# What cAMP receptor protein asks of a small helical binder

The target is cAMP receptor protein from Gammaproteobacteria: MLPDKLRILQDMPIFGGVNKATLNSILDKAKSVEVIKGGYFFREGDLDNSIYIIEQGEVAVYRYWNGNRYKLRELHEGDCFGEMALMDCKPRSAEVVALVDSSAIQVTAAQLAELYNTDSDQYTLIYMNLGREVCRRLREADSRLFVQDVESGELS

The starting binder: MYELLRLLQSLLSKALKKFPKSNKEEVIEFFFAFFQLAFEFVDFVEERAARGGSSDDDEEERDPRAARLLERLDRFEERFERLLQ

Structure prediction before any mutation:
């Protein structure tokens, strides 16, 4: 029925190896959220327990430290954001801004929790894929920092 | 920080091999604790990278945030020792 959305999910790393029945179940309950350029998917402090998977567009993730705003990363179609709220149930620690008109699939923590009860192997697979993505992002950030330290002579 | 990244990836890989033999509650607790720890490491590293790696001052010292994160990593490994053997 919505084959473009199914294909988008199938190509996402978070859903690697996830079967079609599980993906359709997620899509049946998920909402597509649209945010115009310059708008926010969420702000720091929001009480939102969803992950978002970018369908179209680009977003930037920012966080504040000591009153200063820092861009942590830019995300594109197929990337996900907001995943920290799934695990710690804390207010958002970052804000996500649409760099262009963007849309994302919103999947709530409740939807994923239901999956645990109906197909725990698929639940485990999704969370393992998410863990791999977090580690990949950490490696990318650490590589950037390592290059900066070498260029400044701090890692000699 | 590079060794920390390799360590986190290793922990996840070790646990994956044990999940078929683990009960569901143990799997859920592992993921909650793992992601809490991993996101704090991501937050720490990404903050430093976003600031341009200019850590000549306070951040080149033994950063207490890094020490606390490493201690939490040790506790995580102890808590889930059976999954991480």
């Amino acid at each position: 029925m919505l084959p473009d959305k199914l294909r988008i999910l199938q190509d996402m790393p978070i859903f690697g190896g996830v079967n079609k029945a599980t993906l359709n179940s997620i899509l049946d309950k998920a909402k597509s959220v649209e945010v115009i350029k310059g708008g926010y998917f969420f702000r720091e402090g929001d009480l939102d327990n969803s992950i978002y998977i970018i369908e179209q567009g680009e977003v930037a993730v920012y966080r504040y430290w000591n009153g200063n705003r820092y861009k942590l990363r830019e995300l594109h179609e197929g990337d996900c954001f907001g995943e920290m709220a799934l695990m710690d149930c804390k207010p958002r620690s970052a804000e996500v801004v649409a760099l262009v008109d963007s849309s994302a699939i919103q999947v709530t923590a409740a939807q994923l929790a239901e999956l645990y009860n109906t197909d725990s192997d698929q639940y485990t697979l999704i969370y393992m894929n998410l863990g791999r993505e977090v580690c990949r992002r950490l490696r990318e950030a650490d590589s950037r920092l390592f290059v900066q330290d070498v260029e400044s002579g701090e890692l000699s | 920080m590079y060794e920390l990244l390799r360590l986190l990836q290793s922990l996840l890989s070790k646990a994956l091999k044990k999940f078929p033999k683990s009960n569901k509650e143990e799997v859920i607790e592992f993921f909650f604790a793992f992601f809490q720890l991993a996101f704090e490491f991501v937050d720490f590293v990404e903050e430093r990278a976003a600031r341009g790696g200019s850590s000549d001052d306070d951040e080149e010292e033994r950063d207490p945030r890094a020490a606390r994160l490493l201690e939490r990593l040790d506790r995580f490994e102890e808590r889930f020792e059976r999954l991480l053997q």

All structures and outcomes here are computed, not measured: each verdict on binding reflects how a structure prediction model rated the interface.

## 1. F32N + R72E

With F32N + R72E, the predicted association of this binder with the target seems to improve, and both mutations enter the template. Phe32, on the binder's helix 2, only grazes the target's Leu86 and Met87; Asn32 still grazes Met87. Residue 72, on helix 3, has no steady contact before or after. Elsewhere, the binder's Phe19 loses its packing against the target's Met128. One possible reason for the gain is that a large aromatic with little to bury against gives way to a smaller, polar side chain, but the pair was never split.

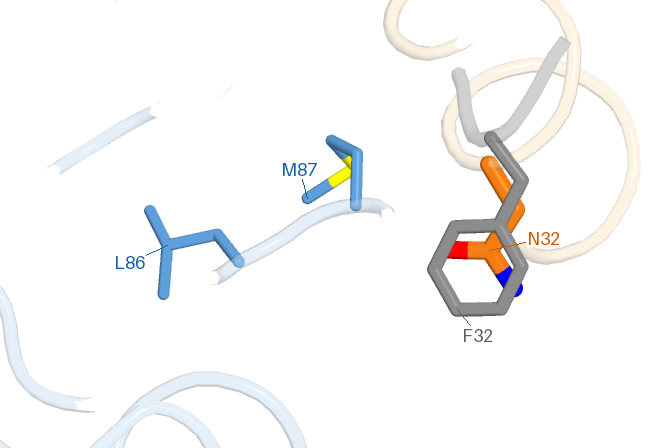
Close-up of F32N, with the old side chain in gray, the new one in orange and the target's Leu86 and Met87 in blue. These views use one predicted model apiece and draw its polar contacts as dashes; the description keeps to bonds found in a majority of the models.

## 2. L5F + F39I + E46L

Against the target, the L5F + F39I + E46L form is predicted to perform far worse than the template, which stays unchanged. In the template, Leu5 on helix 1 packs against the target's Cys135 and Arg139. On helix 2, Phe39 nestles among Glu83, Met84, Met87 and Val134, while Glu46 forms salt bridges with Arg73 and Arg137. With all three changed, the model can't place the binder with confidence. Leucine has no charge to offer two arginines, which may contribute, though any of the three could be responsible.

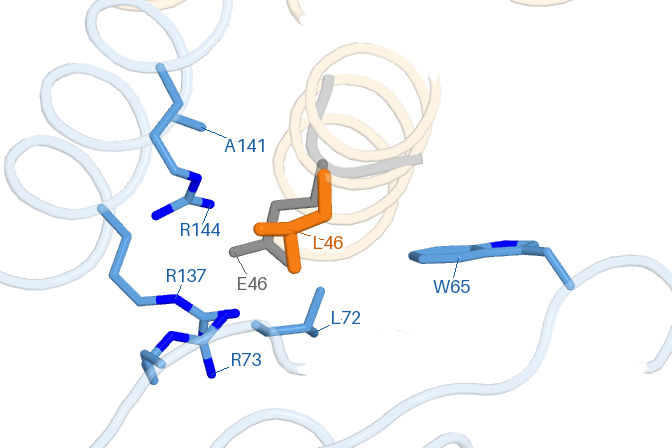
Close-up of E46L, laid onto the earlier design's pose, with the target's Trp65, Leu72, Arg73, Arg137, Ala141 and Arg144.

## 3. Q36H + E46I

The Q36H + E46I variant is a predicted drop, expected to bind the target far worse, so the template holds. Both residues are on helix 2. Gln36 has no steady contact with the target, whereas Glu46 bridges the target's Arg73 and Arg137. The mutant yields no reliable docked arrangement. Isoleucine, like leucine before it, can't replace glutamate's charge, a likely part of the problem, but the histidine came along too.

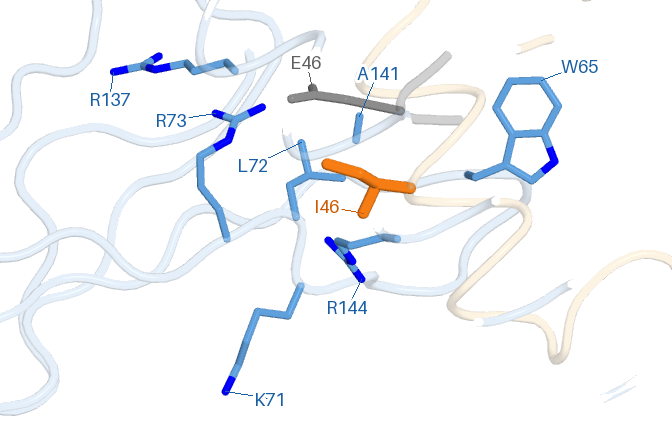
Close-up of E46I, with the target's Trp65, Lys71, Leu72, Arg73, Arg137, Ala141 and Arg144.

## 4. N32W + E46A + A49L

With N32W + E46A + A49L, the predicted association of this binder with the target seems to deteriorate badly, and the template is kept. All three positions are on helix 2. Asn32 grazes the target's Met87, Glu46 holds its two arginines, and the backbone of Ala49 hydrogen-bonds to Gln148. None of these contacts can be trusted in the mutant, whose docking is uncertain. Alanine removes the charge at 46, while tryptophan and leucine add bulk; the trial doesn't say which matters most.

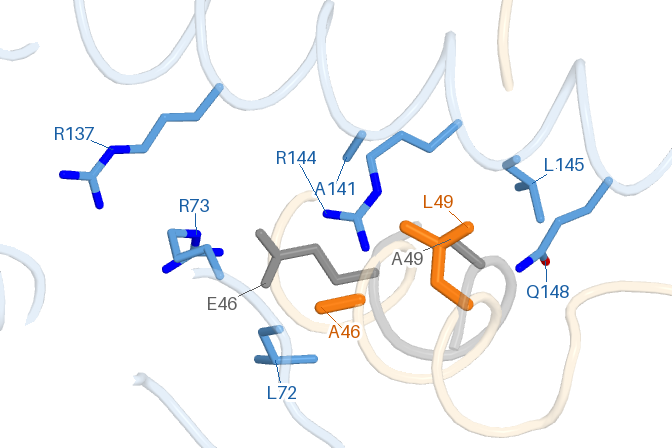
Close-up of E46A and A49L, with the target's Leu72, Arg73, Arg137, Ala141, Arg144, Leu145 and Gln148.

## 5. F34L + V45F + E46D

Against the target, the F34L + V45F + E46D form is predicted to perform far worse than the template, so nothing carries forward. On helix 2, Phe34 lightly touches the target's Gly131, Val45 packs against Ala141, and Glu46 makes its paired salt bridges. The model loses confidence in the whole arrangement. Aspartate keeps the negative charge but is shorter, so it may not reach both arginines as well. Phenylalanine's extra size at 45 is another candidate.

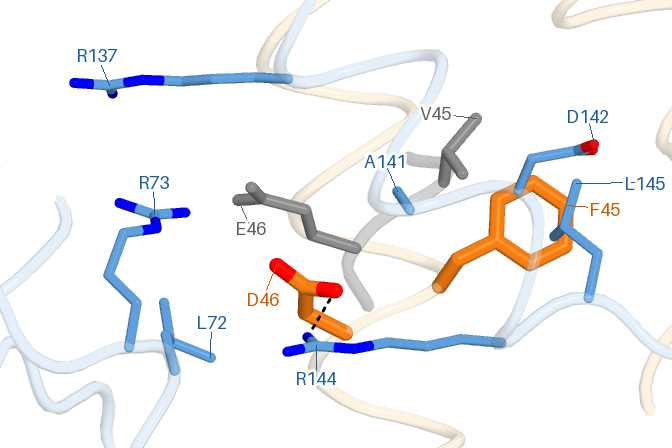
Close-up of V45F and E46D, with the target's Leu72, Arg73, Arg137, Ala141, Asp142, Arg144 and Leu145.

## 6. L37I

The L37I variant is a predicted drop, expected to bind the target worse, and the template remains. Residue 37, on helix 2, has no steady contact with the target as leucine or as isoleucine. The changes appear elsewhere: the binder's Tyr2, Phe19 and Gln36 gain packing against Asp142, Met128 and Met87, while Glu46 loses its salt bridge with Arg137. That lost bridge may matter, but the contacts don't show how residue 37 would cause it.

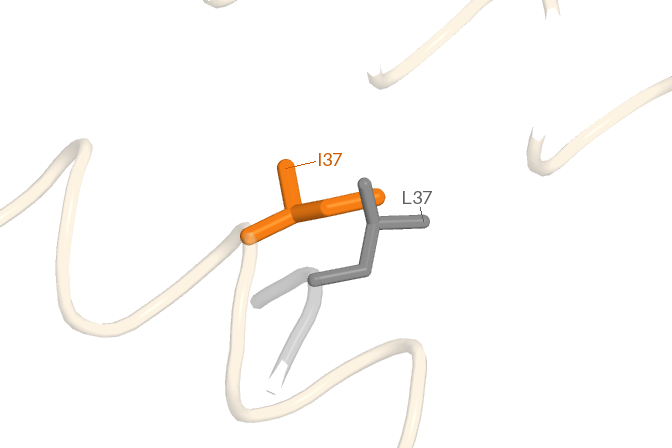
Close-up of L37I, where no target residue is close enough to be drawn.

## 7. F41Y + E47I

With F41Y + E47I, the predicted association of this binder with the target seems to deteriorate, leaving the template as it was. Both positions are on helix 2: Phe41 brushes the target's Leu138, and Glu47 packs against Trp65. Neither contact survives in a pose the model trusts. Tyrosine brings a polar hydroxyl toward a greasy leucine, and isoleucine removes a negative charge. Either could hurt, and this mutant can't separate them.

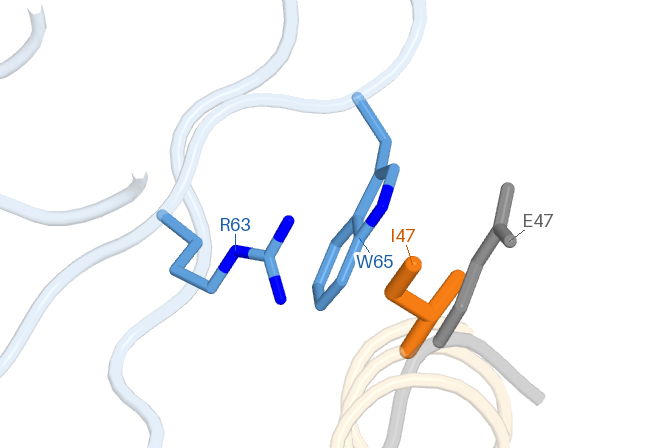
Close-up of E47I, laid onto the earlier design's pose, with the target's Arg63 and Trp65.

## 8. E46R + A49Q

Against the target, the E46R + A49Q form is predicted to perform far worse than the template, which stands. On helix 2, Glu46 pairs with the target's Arg73 and Arg137, and Ala49 contributes a backbone hydrogen bond to Gln148. With both mutated, no dependable binding arrangement emerges. Arginine at 46 would set positive charge against positive charge, a plausible source of trouble, although the larger glutamine at 49 may share the blame.

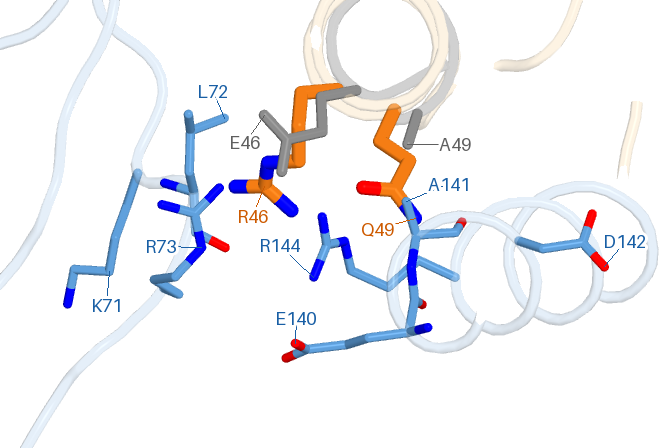
Close-up of E46R and A49Q, laid onto the earlier design's pose, with the target's Lys71, Leu72, Arg73, Glu140, Ala141, Asp142 and Arg144.

## 9. L16M + R51I + D57E

The L16M + R51I + D57E variant is a predicted keeper, expected to bind the target better, and all three mutations join the template. Residue 16, on helix 1, packs against the target's Met128 as leucine and as methionine. On helix 2, Arg51 only skims Tyr70, while Ile51 packs against Trp65. Residue 57, in a loop, has no steady contact either way. Glu46 also gains a salt bridge with Arg63. Hydrophobic isoleucine probably suits the aromatic Trp65, but the trio shares the credit.

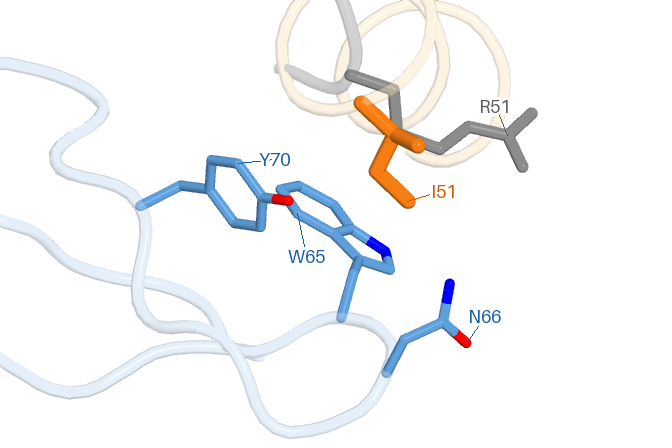
Close-up of R51I, with the target's Trp65, Asn66 and Tyr70.

## 10. F31Y + F35M + A50L

With F31Y + F35M + A50L, the predicted association of this binder with the target seems to deteriorate sharply, and the template is retained. These helix 2 residues all touch the target: Phe31 packs against Tyr127 and Met128, Phe35 against Met87, Leu130, Gly131 and Val134, and Ala50 against Trp65 and Tyr70. The mutant has no pose worth trusting. The new side chains differ in polarity, shape or size from those that fit, and any of them may be at fault.

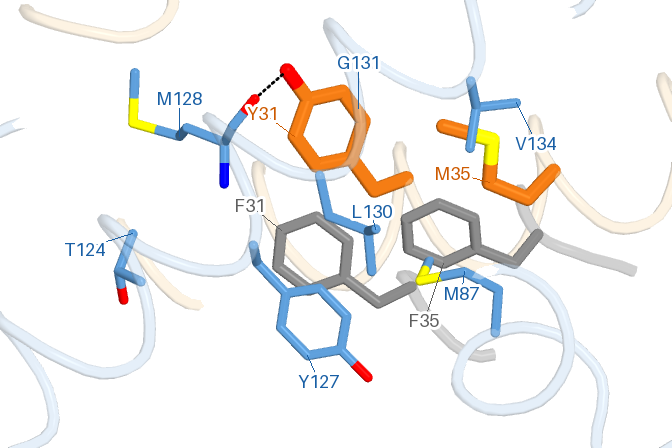
Close-up of F31Y and F35M, with the target's Met87, Thr124, Tyr127, Met128, Leu130, Gly131 and Val134.

## 11. Q9L + A50Y + S54W

Against the target, the Q9L + A50Y + S54W form is predicted to perform worse than the template, which is unchanged. On helix 1, Leu9 keeps Gln9's packing against the target's Cys135 but loses its hydrogen bond to Arg139. On helix 2, Tyr50 keeps Trp65 and Tyr70, then adds Leu72 and Arg144, including a hydrogen bond to the latter. Residue 54, in a loop, has no steady contact before or after. Elsewhere, the binder's Glu40 gains a salt bridge with Lys90. The lost polar contact at 9 may count, yet the tally of contacts alone doesn't explain the result.

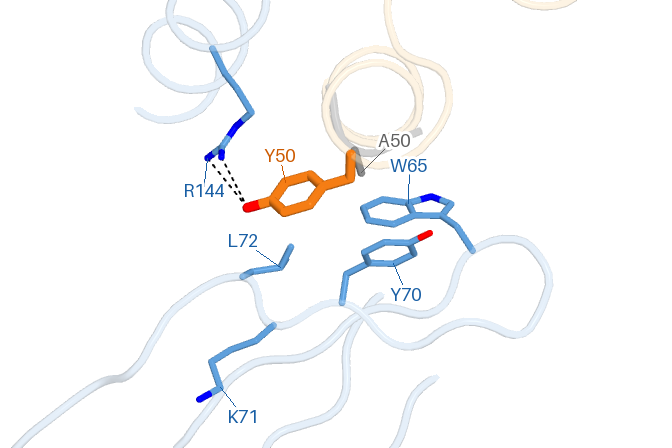
Close-up of A50Y, with the target's Trp65, Tyr70, Lys71, Leu72 and Arg144.

## 12. M1R + N32Q + Q36H

The M1R + N32Q + Q36H variant is a predicted drop, expected to bind the target far worse, so the template carries on. Met1, in the loop before helix 1, packs against the target's Asp142. On helix 2, Asn32 grazes Met87 and Gln36 grazes Asp88 and Lys90. The mutant's docking is no longer reliable. Arginine near Asp142 might have been expected to help on charge alone, so the contacts leave this loss unexplained.

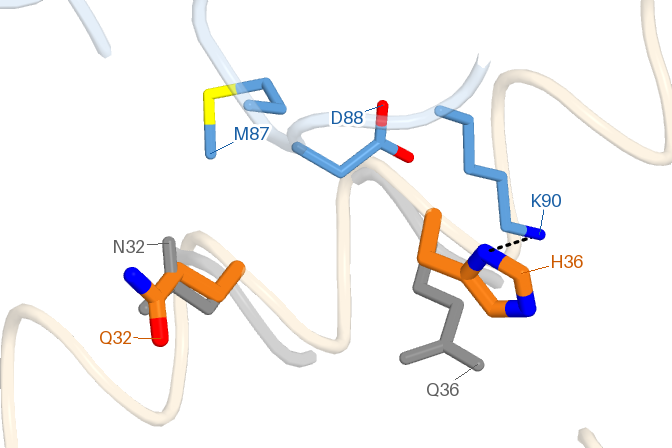
Close-up of N32Q and Q36H, with the target's Met87, Asp88 and Lys90.

## 13. E47V

With E47V, the predicted association of this binder with the target seems to deteriorate greatly, and the template stays put. On helix 2, Val47 keeps Glu47's packing against the target's Trp65 and even adds Arg63. Other binder residues shift: Tyr2, Leu8 and Lys24 gain contacts with Asp142, Leu138 and Asp121, while Leu12, Phe19 and Lys24 lose Met128, Thr124 and Tyr116. With just one mutation, the loss belongs to position 47. Removing a negative charge near the basic Arg63 is a possible cause.

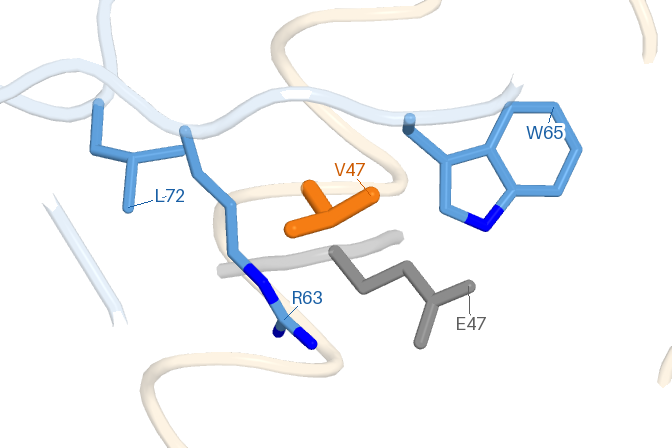
Close-up of E47V, with the target's Arg63, Trp65 and Leu72.

## 14. M1Q + F31K

Against the target, the M1Q + F31K form is predicted to perform worse than the template, which remains in place. Gln1, in the loop, still packs against the target's Asp142, as Met1 does. On helix 2, Lys31 keeps Tyr127 but gives up Met128. The binder's Leu12 and Ile28 also lose Met128 and Tyr123, and Ala49's backbone loses its hydrogen bond to Gln148. A charged lysine is probably a poor stand-in for phenylalanine beside Met128, though M1Q is not ruled out.

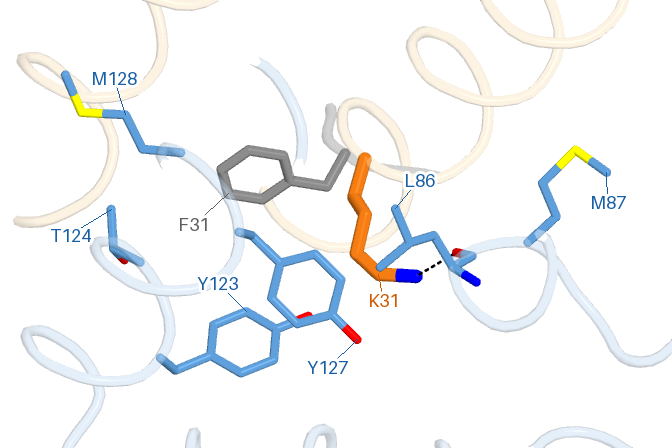
Close-up of F31K, with the target's Leu86, Met87, Tyr123, Thr124, Tyr127 and Met128.

## 15. L5D

The L5D variant is a predicted keeper, expected to bind the target far better, and Asp5 enters the template. On helix 1, Leu5 packs against the target's Leu138 and Arg139. Asp5 gives up Leu138, packs against Cys135 and Arg139, and forms a salt bridge with Arg139. Elsewhere, the binder's Val27 gains Tyr116, while Ala49's backbone loses Gln148. This mutation acts alone, so the gain is its own, and the likely reason is the new pairing of opposite charges.

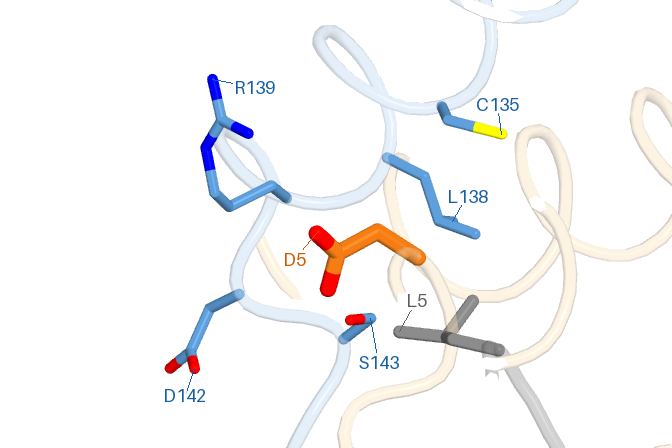
Close-up of L5D, with the target's Cys135, Leu138, Arg139, Asp142 and Ser143.

## 16. Y2R

With Y2R, the predicted association of this binder with the target seems to hold, with no gain to justify changing the template. Tyr2, in the loop before helix 1, packs against the target's Val147. Arg2 leaves it and lightly touches Asp142 and Phe146 instead. One modest contact may simply replace another, suggesting that this edge tolerates different chemistry.

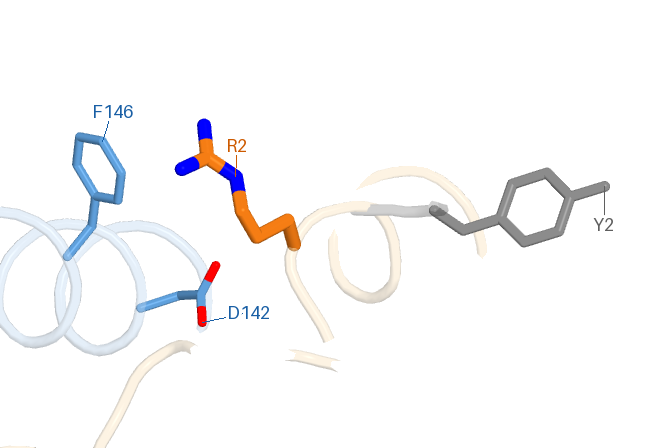
Close-up of Y2R, with the old binder laid onto the new pose and the target's Asp142 and Phe146.

## The final design

The best design is the template from mutant 15, carrying L5D, L16M, F32N, R51I, D57E and R72E. It is predicted to bind far better than the start: MYELDRLLQSLLSKAMKKFPKSNKEEVIEFFNAFFQLAFEFVDFVEERAAIGGSSDEDEEERDPRAARLLEELDRFEERFERLLQ

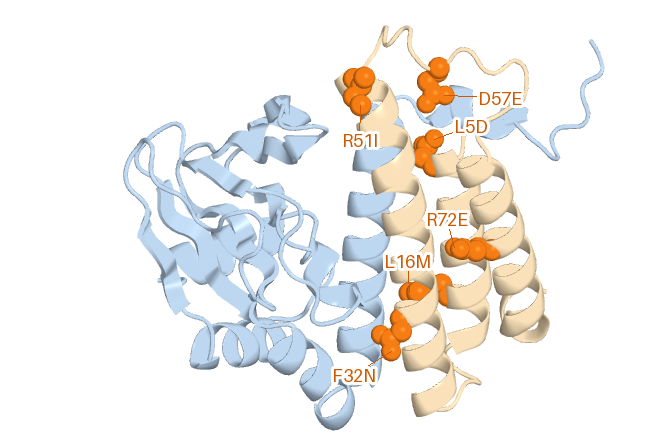
The whole final complex, with the target in pale blue, the binder in pale orange and the side chains that differ from the start as orange spheres.

## What this target wants from a binder

The predictions favor a hydrophobic core flanked by well-placed negative charges. On helix 2, Phe31, Phe35 and Phe39 pack against the target's helices, around Met87, Tyr127, Met128 and Val134. Every mutant that altered one of them is predicted to be worse, though always alongside other mutations. On helix 1, Leu12 and Met16 add to this greasy contact.

Acidic side chains suit the target's arginines. Asp5 opposite Arg139 is the clearest case, because it was tested alone. Glu46, facing Arg73, looks worth keeping: leucine, isoleucine, alanine, aspartate and arginine all appear in mutants predicted to be far worse, but never by themselves. Glu47 has firmer support, since valine alone is costly there. Asp43, paired with Arg63, was never varied.

Near Trp65 and Tyr70, small Ala50 and hydrophobic Ile51 seem to fit, and larger residues at 50 appear only in losing combinations. Avoid stripping negative charge from helix 2 or putting lysine in its aromatic row. Treat positions without direct contact with care too: L37I alone is predicted to weaken binding, for reasons the contacts don't reveal.